How do you grip a protein surface where aromatic and aliphatic side chains lie beside exposed backbone and a few positive charges? A binder has to cover the greasy parts without leaving polar groups stranded. Our target is a type IV toxin-antitoxin system antitoxin of the AbiEi family, from Gammaproteobacteria.

The target sequence is: MSRGLGAIHIWIEHYRTVLRPKLGGIRLVAPGDWREIPLTPNDYWGGEVAADELTRYLQPYELQLFTFEPLQKKLALLKAKPDPAGRLWLVPAFWGKGLDININAKALLAVAELLASSDSRNKEVAELINEQYLHLKILPETRV

We start from this 93-residue minibinder: MSEEEKKKKLTPEEKKRLQHQLSINVLQFKIPIESEISPETKEEVIRKIIEEAADYLSKIQVKEAKKIAKAEFKKTGSIAAVIEALKKFVEEQ

Computed backbone of the complex, before any changes:
């Protein structure tokens, strides 16, 4: 039973069910160390990498890299092999290029992706991000 | 009269927390989702934003916030515009 959910729950559900399936992008074989992936100012970590950068609590496994760069250019630079089961998800950035992706926007994007997963560890990390950055009612509460 | 029925002055900390909530809520709709949401769903989002804000507001202030939100949504159809109007309202409390 859900109660006390804030407006962000509607956005998170919309992200999971509508926006995320439309993001497109390319799955790639991930490198051994995501920190060695060359980034430009048009690249933004999401998901578990963003969560690790925000909390230092989770070791990233699934890698979500948003980019405003053309994907074919990124593929050539990364020299990465496409793989539908790949852990690196290279995603066209879906927000306006002029939008300031500050720490709160990074936190919101990370929480949305973590909650789209079925991994209970990701739910815990999403709660930590909310406690530290967002302070919103993002998860169902059980009344005693 | 209960304290919930009286207009109250928000402390600086309460304003900061509520402005933060509103800023996060507007941010999620600047990440391009707003055009994908039906007007009915936008109205539900607005109701929930005000419900969240009610932790910091008296009943009279909640009624005024609802009135402001309804007028702005009728005018613009935009959650972002509604949230900006609510941020102005909150700053005046």
């Amino acid at each position: 039973m859900s109660r006390g959910l804030g407006a962000i729950h509607i956005w998170i559900e919309h992200y999971r069910t509508v926006l995320r399936p439309k993001l497109g992008g390319i799955r790639l074989v991930a490198p051994g160390d995501w920190r060695e992936i060359p980034l430009t100012p048009n690249d933004y970590w999401g998901g578990e990498v963003a969560a690790d950068e925000l909390t230092r609590y989770l070791q990233p496994y699934e890698l979500q890299l948003f980019t405003f760069e053309p994907l074919q250019k990124k593929l050539a630079l990364l020299k990465a092999k496409p793989d539908p089961a790949g852990r690196l998800w290279l995603v066209p950035a879906f927000w306006g290029k002029g939008l300031d992706i500050n720490i709160n926007a990074k936190a919101l994007l990370a929480v949305a992706e973590l909650l789209a997963s079925s991994d209970s560890r990701n739910k815990e990390v999403a709660e930590l991000i909310n406690e530290q950055y967002l302070h919103l009612k993002i998860l169902p509460e059980t009344r005693v | 009269m209960s304290e919930e029925e009286k207009k109250k002055k928000l402390t600086p900390e309460e304003k900061k927390r509520l402005q933060h909530q509103l800023s996060i809520n507007v941010l999620q709709f600047k990440i391009p989702i707003e055009s994908e949401i039906s007007p009915e769903t936008k109205e539900e989002v607005i109701r929930k934003i005000i419900e969240e804000a009610a932790d910091y507001l008296s009943k009279i202030q909640v009624k005024e916030a609802k009135k402001i939100a309804k007028a702005e949504f009728k005018k613009t159809g935009s959650i972002a515009a509604v949230i900006e109007a609510l941020k102005k309202f909150v700053e005046e409390q």

All the structures and binding outcomes here are computer predictions, not measurements. A script chooses the mutations, always in the binder, and we compare each mutant with the template, the best design so far.

At the outset, the binder's first helix sets I24, L27 and I31 against a largely nonpolar stretch that includes target L134, A105 and F94. The following loop meets target W95, W11 and H14, and the second helix runs past target G6, A7 and I10.

We begin with L27E and E36F, and predicted binding is reduced. In the template, binder L27 rests on target N104 and A105, while binder E36 forms a salt bridge with target K22. The mutant has no reliable pose, so we can only infer the cause: it puts a charge into a packed position and removes one from an ion pair.

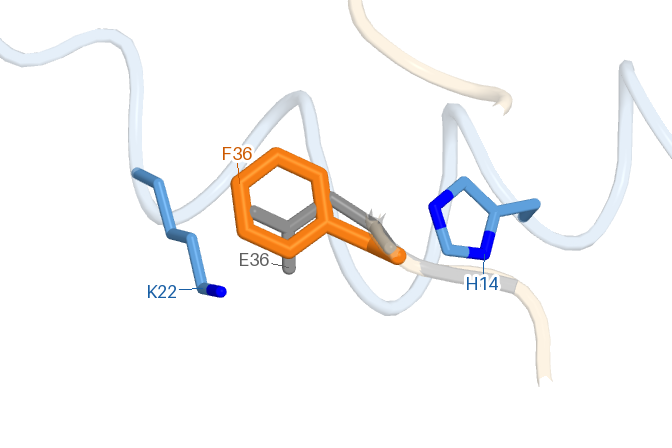
E36F, overlaid on the earlier pose near target H14 and K22, with the old side chain gray, the new one orange and target residues blue. Here and below, any dashes link polar atoms that lie close in one sampled model; only those that persist from model to model count as bonds in the text.

Next come Q28M and E52D, which are predicted to improve binding. Binder Q28 packed only against target W11. Methionine keeps that contact and the backbone hydrogen bond to W11, and adds target A7, I8 and L108. Meanwhile, the shorter D52 loses glutamate's hydrogen bond to the backbone of target A7. A flexible, nonpolar chain at 28 is the likelier source of the gain, though the two are not separated here. This mutant becomes the template.

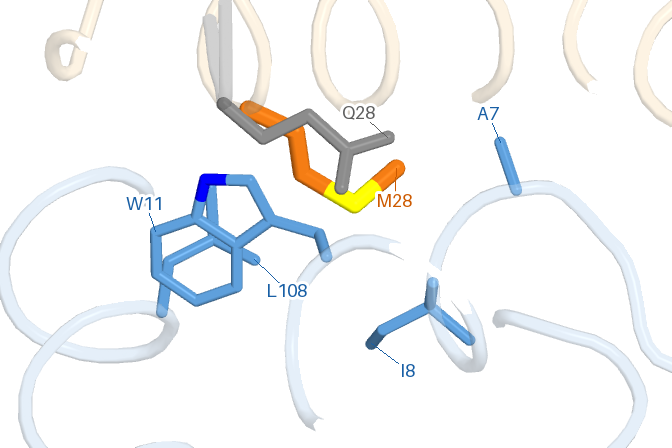
Q28M with target A7, I8, W11 and L108.

With H20I and P32T, predicted binding is essentially unchanged, and we keep the template. Isoleucine gives up histidine's hydrogen bonds to the backbone of target Y133 and L134. Position 32 shifts from target F94 and W95 to W11 and L19, while binder I33 loses target W11 and H14. Gains and losses may be cancelling.

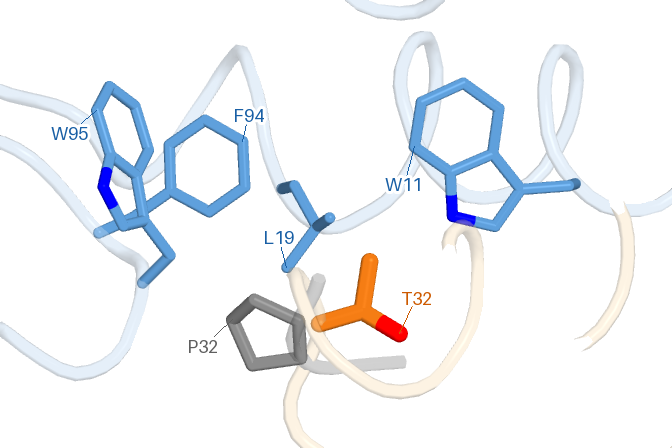
P32T with target W11, L19, F94 and W95.

The mutant carrying I24W and V45A is less likely to bind, by the model. Binder I24 sat among target N104, L134 and L136, and binder V45 against target I10. The new pose is uncertain, but tryptophan may crowd the first site while alanine underfills the second.

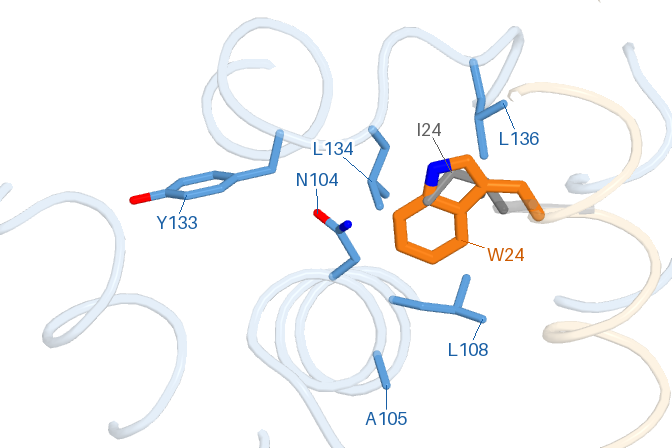
I24W with target N104, L108, L134 and L136.

Now take N25R with D52P. Predicted binding is sharply reduced, and the model cannot place the binder with confidence. Both original residues only grazed the target, so lost contacts explain little. Proline lacks the amide hydrogen that a helix needs and may disrupt the second helix, though the arginine could also contribute.

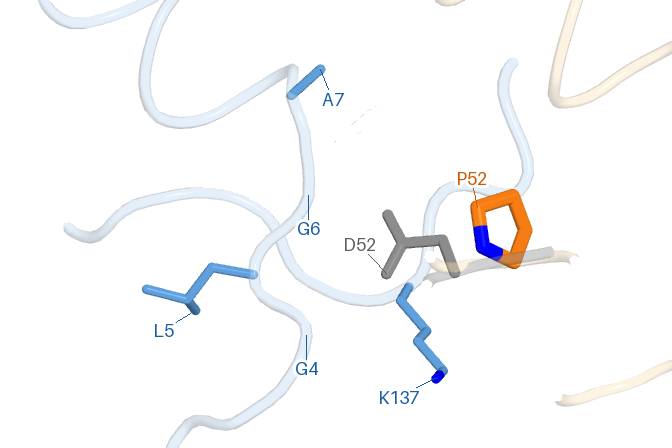
D52P, overlaid on the earlier pose near target G4, G6, A7 and K137.

For E36D with D52E, predicted binding is improved. Binder D36 trades a hydrogen bond with target H14 for a salt bridge with target K22. The restored E52 again packs against target G6 and hydrogen bonds to the backbone of A7, presumably thanks to its extra methylene. Either mutation could be responsible, and together they outweigh binder I31 losing target W11. Both go into the template.

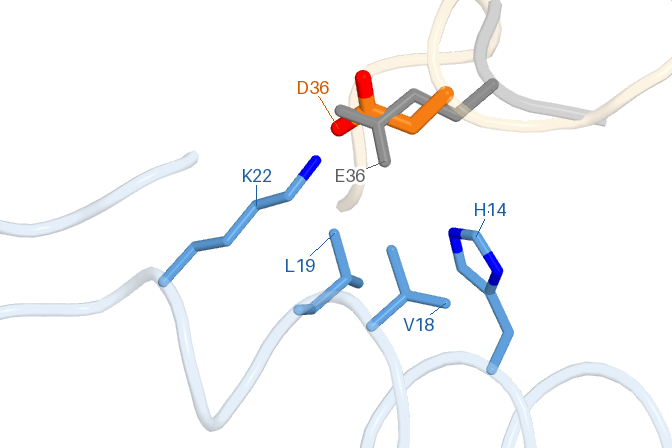
E36D with target H14, V18, L19 and K22.

I49T and E52Y together are predicted to impair binding. The smaller, more polar threonine only brushes target A7, where isoleucine packed. Tyrosine loses glutamate's contacts with target G6 and A7 and merely skims K137. The second helix seems to loosen its hold on this patch, and the salt bridge from binder D36 also disappears.

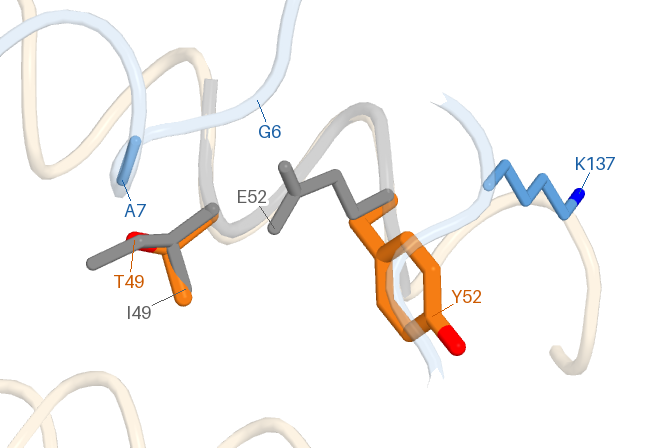
E52Y and I49T with target G6, A7 and K137.

What about M28I on its own? Predicted binding is reduced. Isoleucine still reaches target I8, W11 and L108, but misses A7. Nearby, binder L27 loses target L108 and binder F29 loses target W11, and the D36 salt bridge goes too. Being hydrophobic is apparently not enough here: a shorter, branched chain seems to fit less well than methionine.

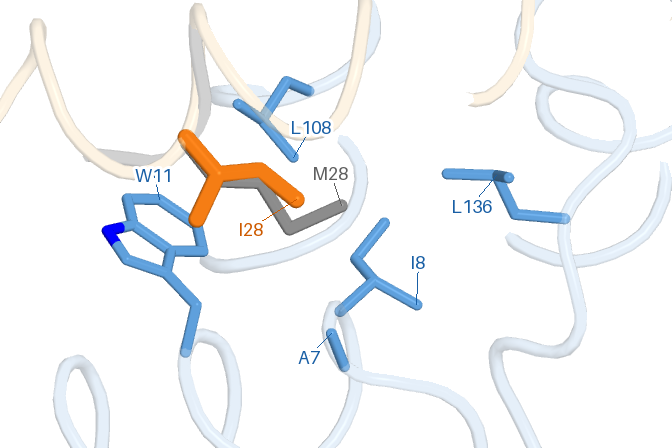
M28I with target A7, I8, W11 and L108.

M28F paired with E44R also lowers the modelled likelihood of binding. Of methionine's partners, phenylalanine retains only target W11, and binder I24 loses target L108. Arginine at 44 lies against target I10 just as glutamate did. That points toward the rigid ring at 28, although we cannot rule out the charge reversal.

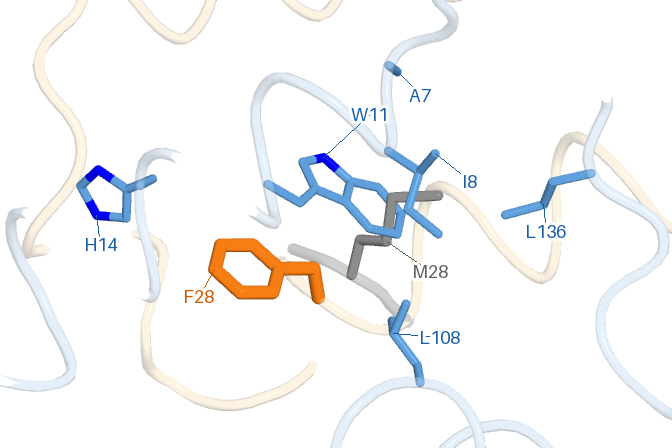
M28F with target A7, I8, W11 and L108.

Two tyrosines, I31Y and I49Y, leave the binder much less likely to bind, by the model. Binder I31 was nestled among target F94, A105, L108 and L109, whereas the tyrosine lies against target W95 and L99. Binder Y49 hardly reaches target A7, and binder H20, I24 and L27 each lose a contact. The bulky rings probably unseat the first helix.

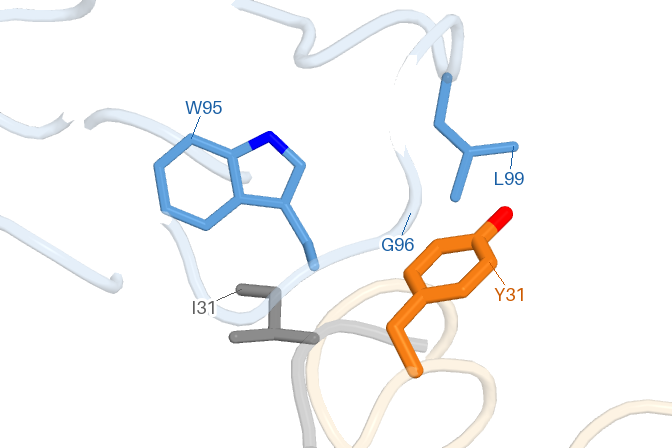
I31Y with target W95, G96 and L99, the old binder overlaid on the new pose.

When we combine M28E and P32L, predicted binding is greatly reduced, with no dependable pose. Binder M28 was surrounded by nonpolar target side chains, and binder P32 lay on target W11. Burying a carboxylate at 28 would be costly, which is a plausible explanation, but it leaves the leucine's own effect unknown.

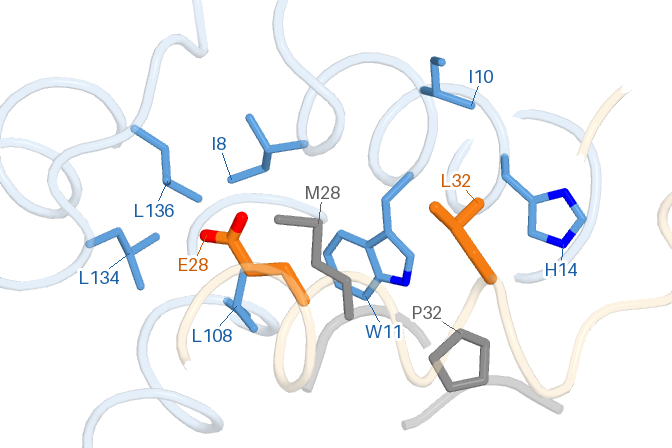
M28E and P32L, overlaid on the earlier pose near target I8, W11, H14 and L108.

F29A with K30L is predicted to impair binding severely. In the template, binder F29 leans on target W11 and binder K30 on target L99. Alanine removes an aromatic surface, and leucine removes a charge that can point into water. Since the mutant's placement is uncertain, we cannot say which matters more.

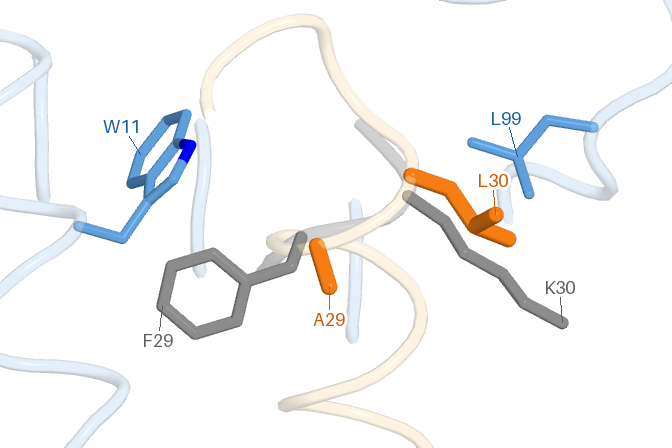
K30L and F29A with target W11 and L99.

Next is Q21D with M28F, and predicted binding falls steeply. Aspartate loses glutamine's faint contact with target L136. Phenylalanine touches target W11 and L108 but misses A7 and I8, and binder F29 comes off W11 as binder I31 regains it. Again the ring covers less of the site than methionine, though the aspartate may add to the drop.

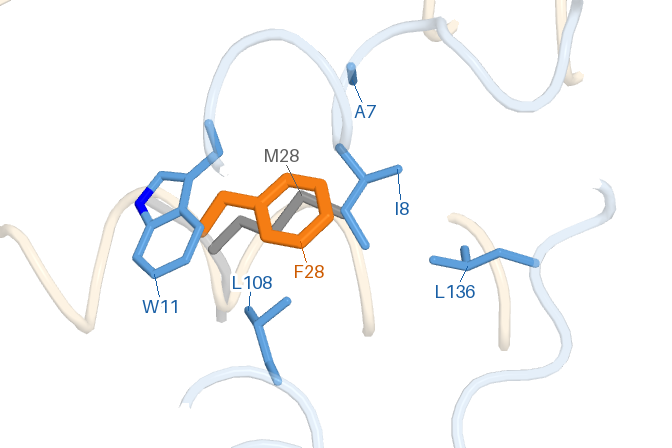
M28F with target A7, I8, W11 and L108.

The single mutation N25D reduces predicted binding. Asparagine only skirted target A7, and aspartate makes no consistent contact, so the contacts hardly account for this. A negative charge beside a nonpolar patch may be unfavorable.

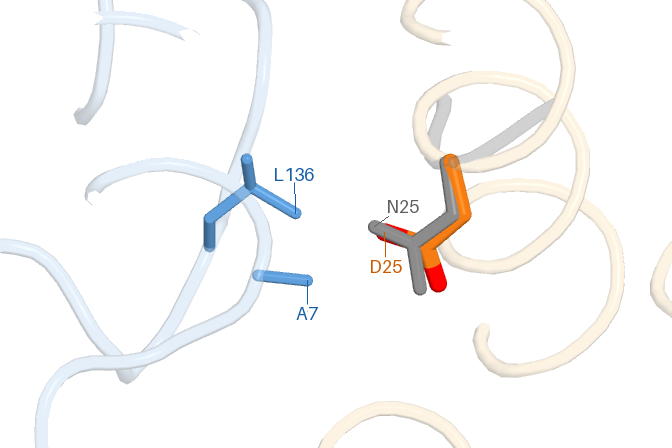
N25D with target A7 and L136.

Then we have P32I alone, and predicted binding is greatly improved. Proline touched only target W11, while isoleucine packs against W11, H14 and L19. Binder I31 regains target W11 as it lets go of L109. A larger nonpolar side chain seems to cover this surface more fully, and replacing proline may also free the loop. The gain comes despite losing the salt bridge between binder D36 and target K22, which suggests that pair is dispensable. This is our new template.

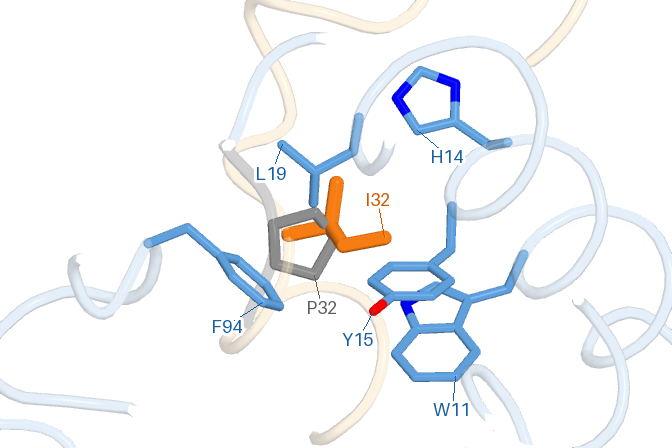
P32I with target W11, H14, Y15 and L19.

With N25Y and F29W, the binder is far less likely to bind, by the model. Tyrosine does gain packing against target A7 and L136, and binder K48 picks up target I10. But tryptophan at 29 fails to keep phenylalanine's contact with target W11. That loss may outweigh the additions, or the larger rings may strain the fit.

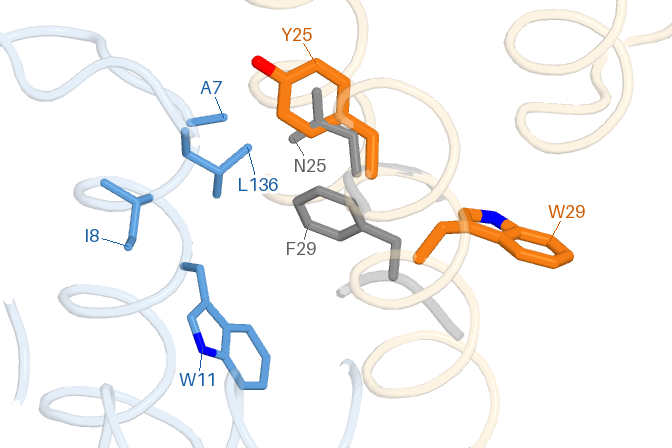
N25Y and F29W with target A7, I8, W11 and L136.

I32V together with E52L is predicted to impair binding heavily, and no convincing pose emerges. Valine has one carbon fewer to span target W11, H14 and L19. Leucine replaces the glutamate beside target G6 with a side chain that cannot hydrogen bond. Either could contribute.

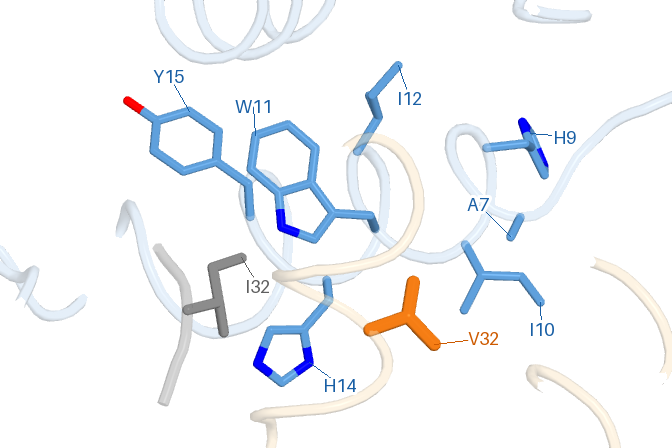
I32V, overlaid on the earlier pose near target I10, W11, H14 and Y15.

For L27I and I33L, predicted binding is reduced. Isoleucine at 27 keeps target A105 and L108 but loses N104, and position 33 loses its glancing contact with target F94. Both mutations only move a branch point, so shape appears to matter even when size stays the same.

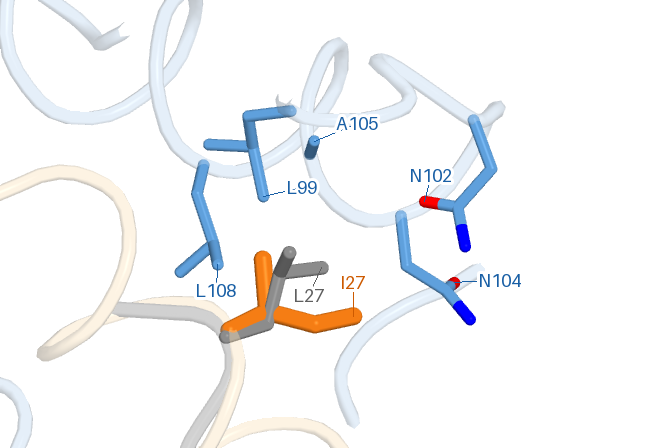
L27I with target N104, A105 and L108.

The best design overall is therefore the template carrying Q28M, P32I and E36D, with glutamate back at 52. Its predicted binding is greatly improved over the start, and the model is confident in its interface.

Its sequence is: MSEEEKKKKLTPEEKKRLQHQLSINVLMFKIIIESDISPETKEEVIRKIIEEAADYLSKIQVKEAKKIAKAEFKKTGSIAAVIEALKKFVEEQ

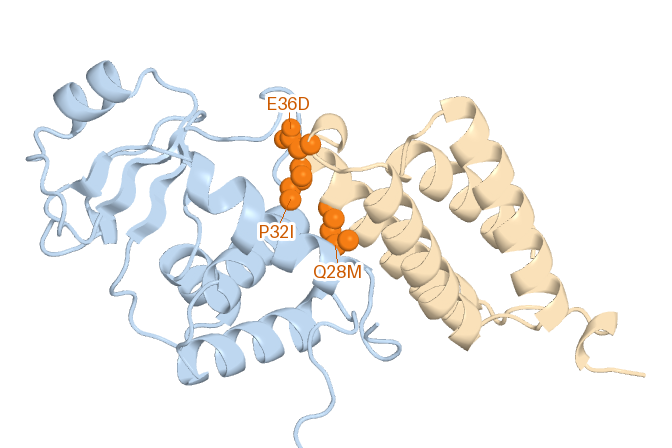
The final complex, with the target pale blue, the binder pale orange and the side chains that differ from the start as orange spheres.

So what does this target want? The predictions favor closely fitted nonpolar side chains around target W11 and L108. The best-supported choices are flexible methionine at binder 28, reaching target A7, I8, W11 and L108, and isoleucine at binder 32, covering target W11, H14 and L19. Binder I24, L27 and I31 continue that aliphatic surface, with F29 against target W11, though the evidence for these comes from paired mutations.

Along the second helix, the favored design keeps small to medium aliphatic residues, V45 and I49, against target I10 and A7, and glutamate at 52 beside target G6. At the edges, binder H20 hydrogen bonds to target backbone and binder D55 pairs with target K137, but neither is shown to be essential.

The predictions argue against larger aromatics at binder 24, 28, 29 and 31, acidic residues at 25, 27 and 28, and proline within the second helix. They favor filling the nonpolar surface with side chains of the right length and branching, and leaving charges at the rim.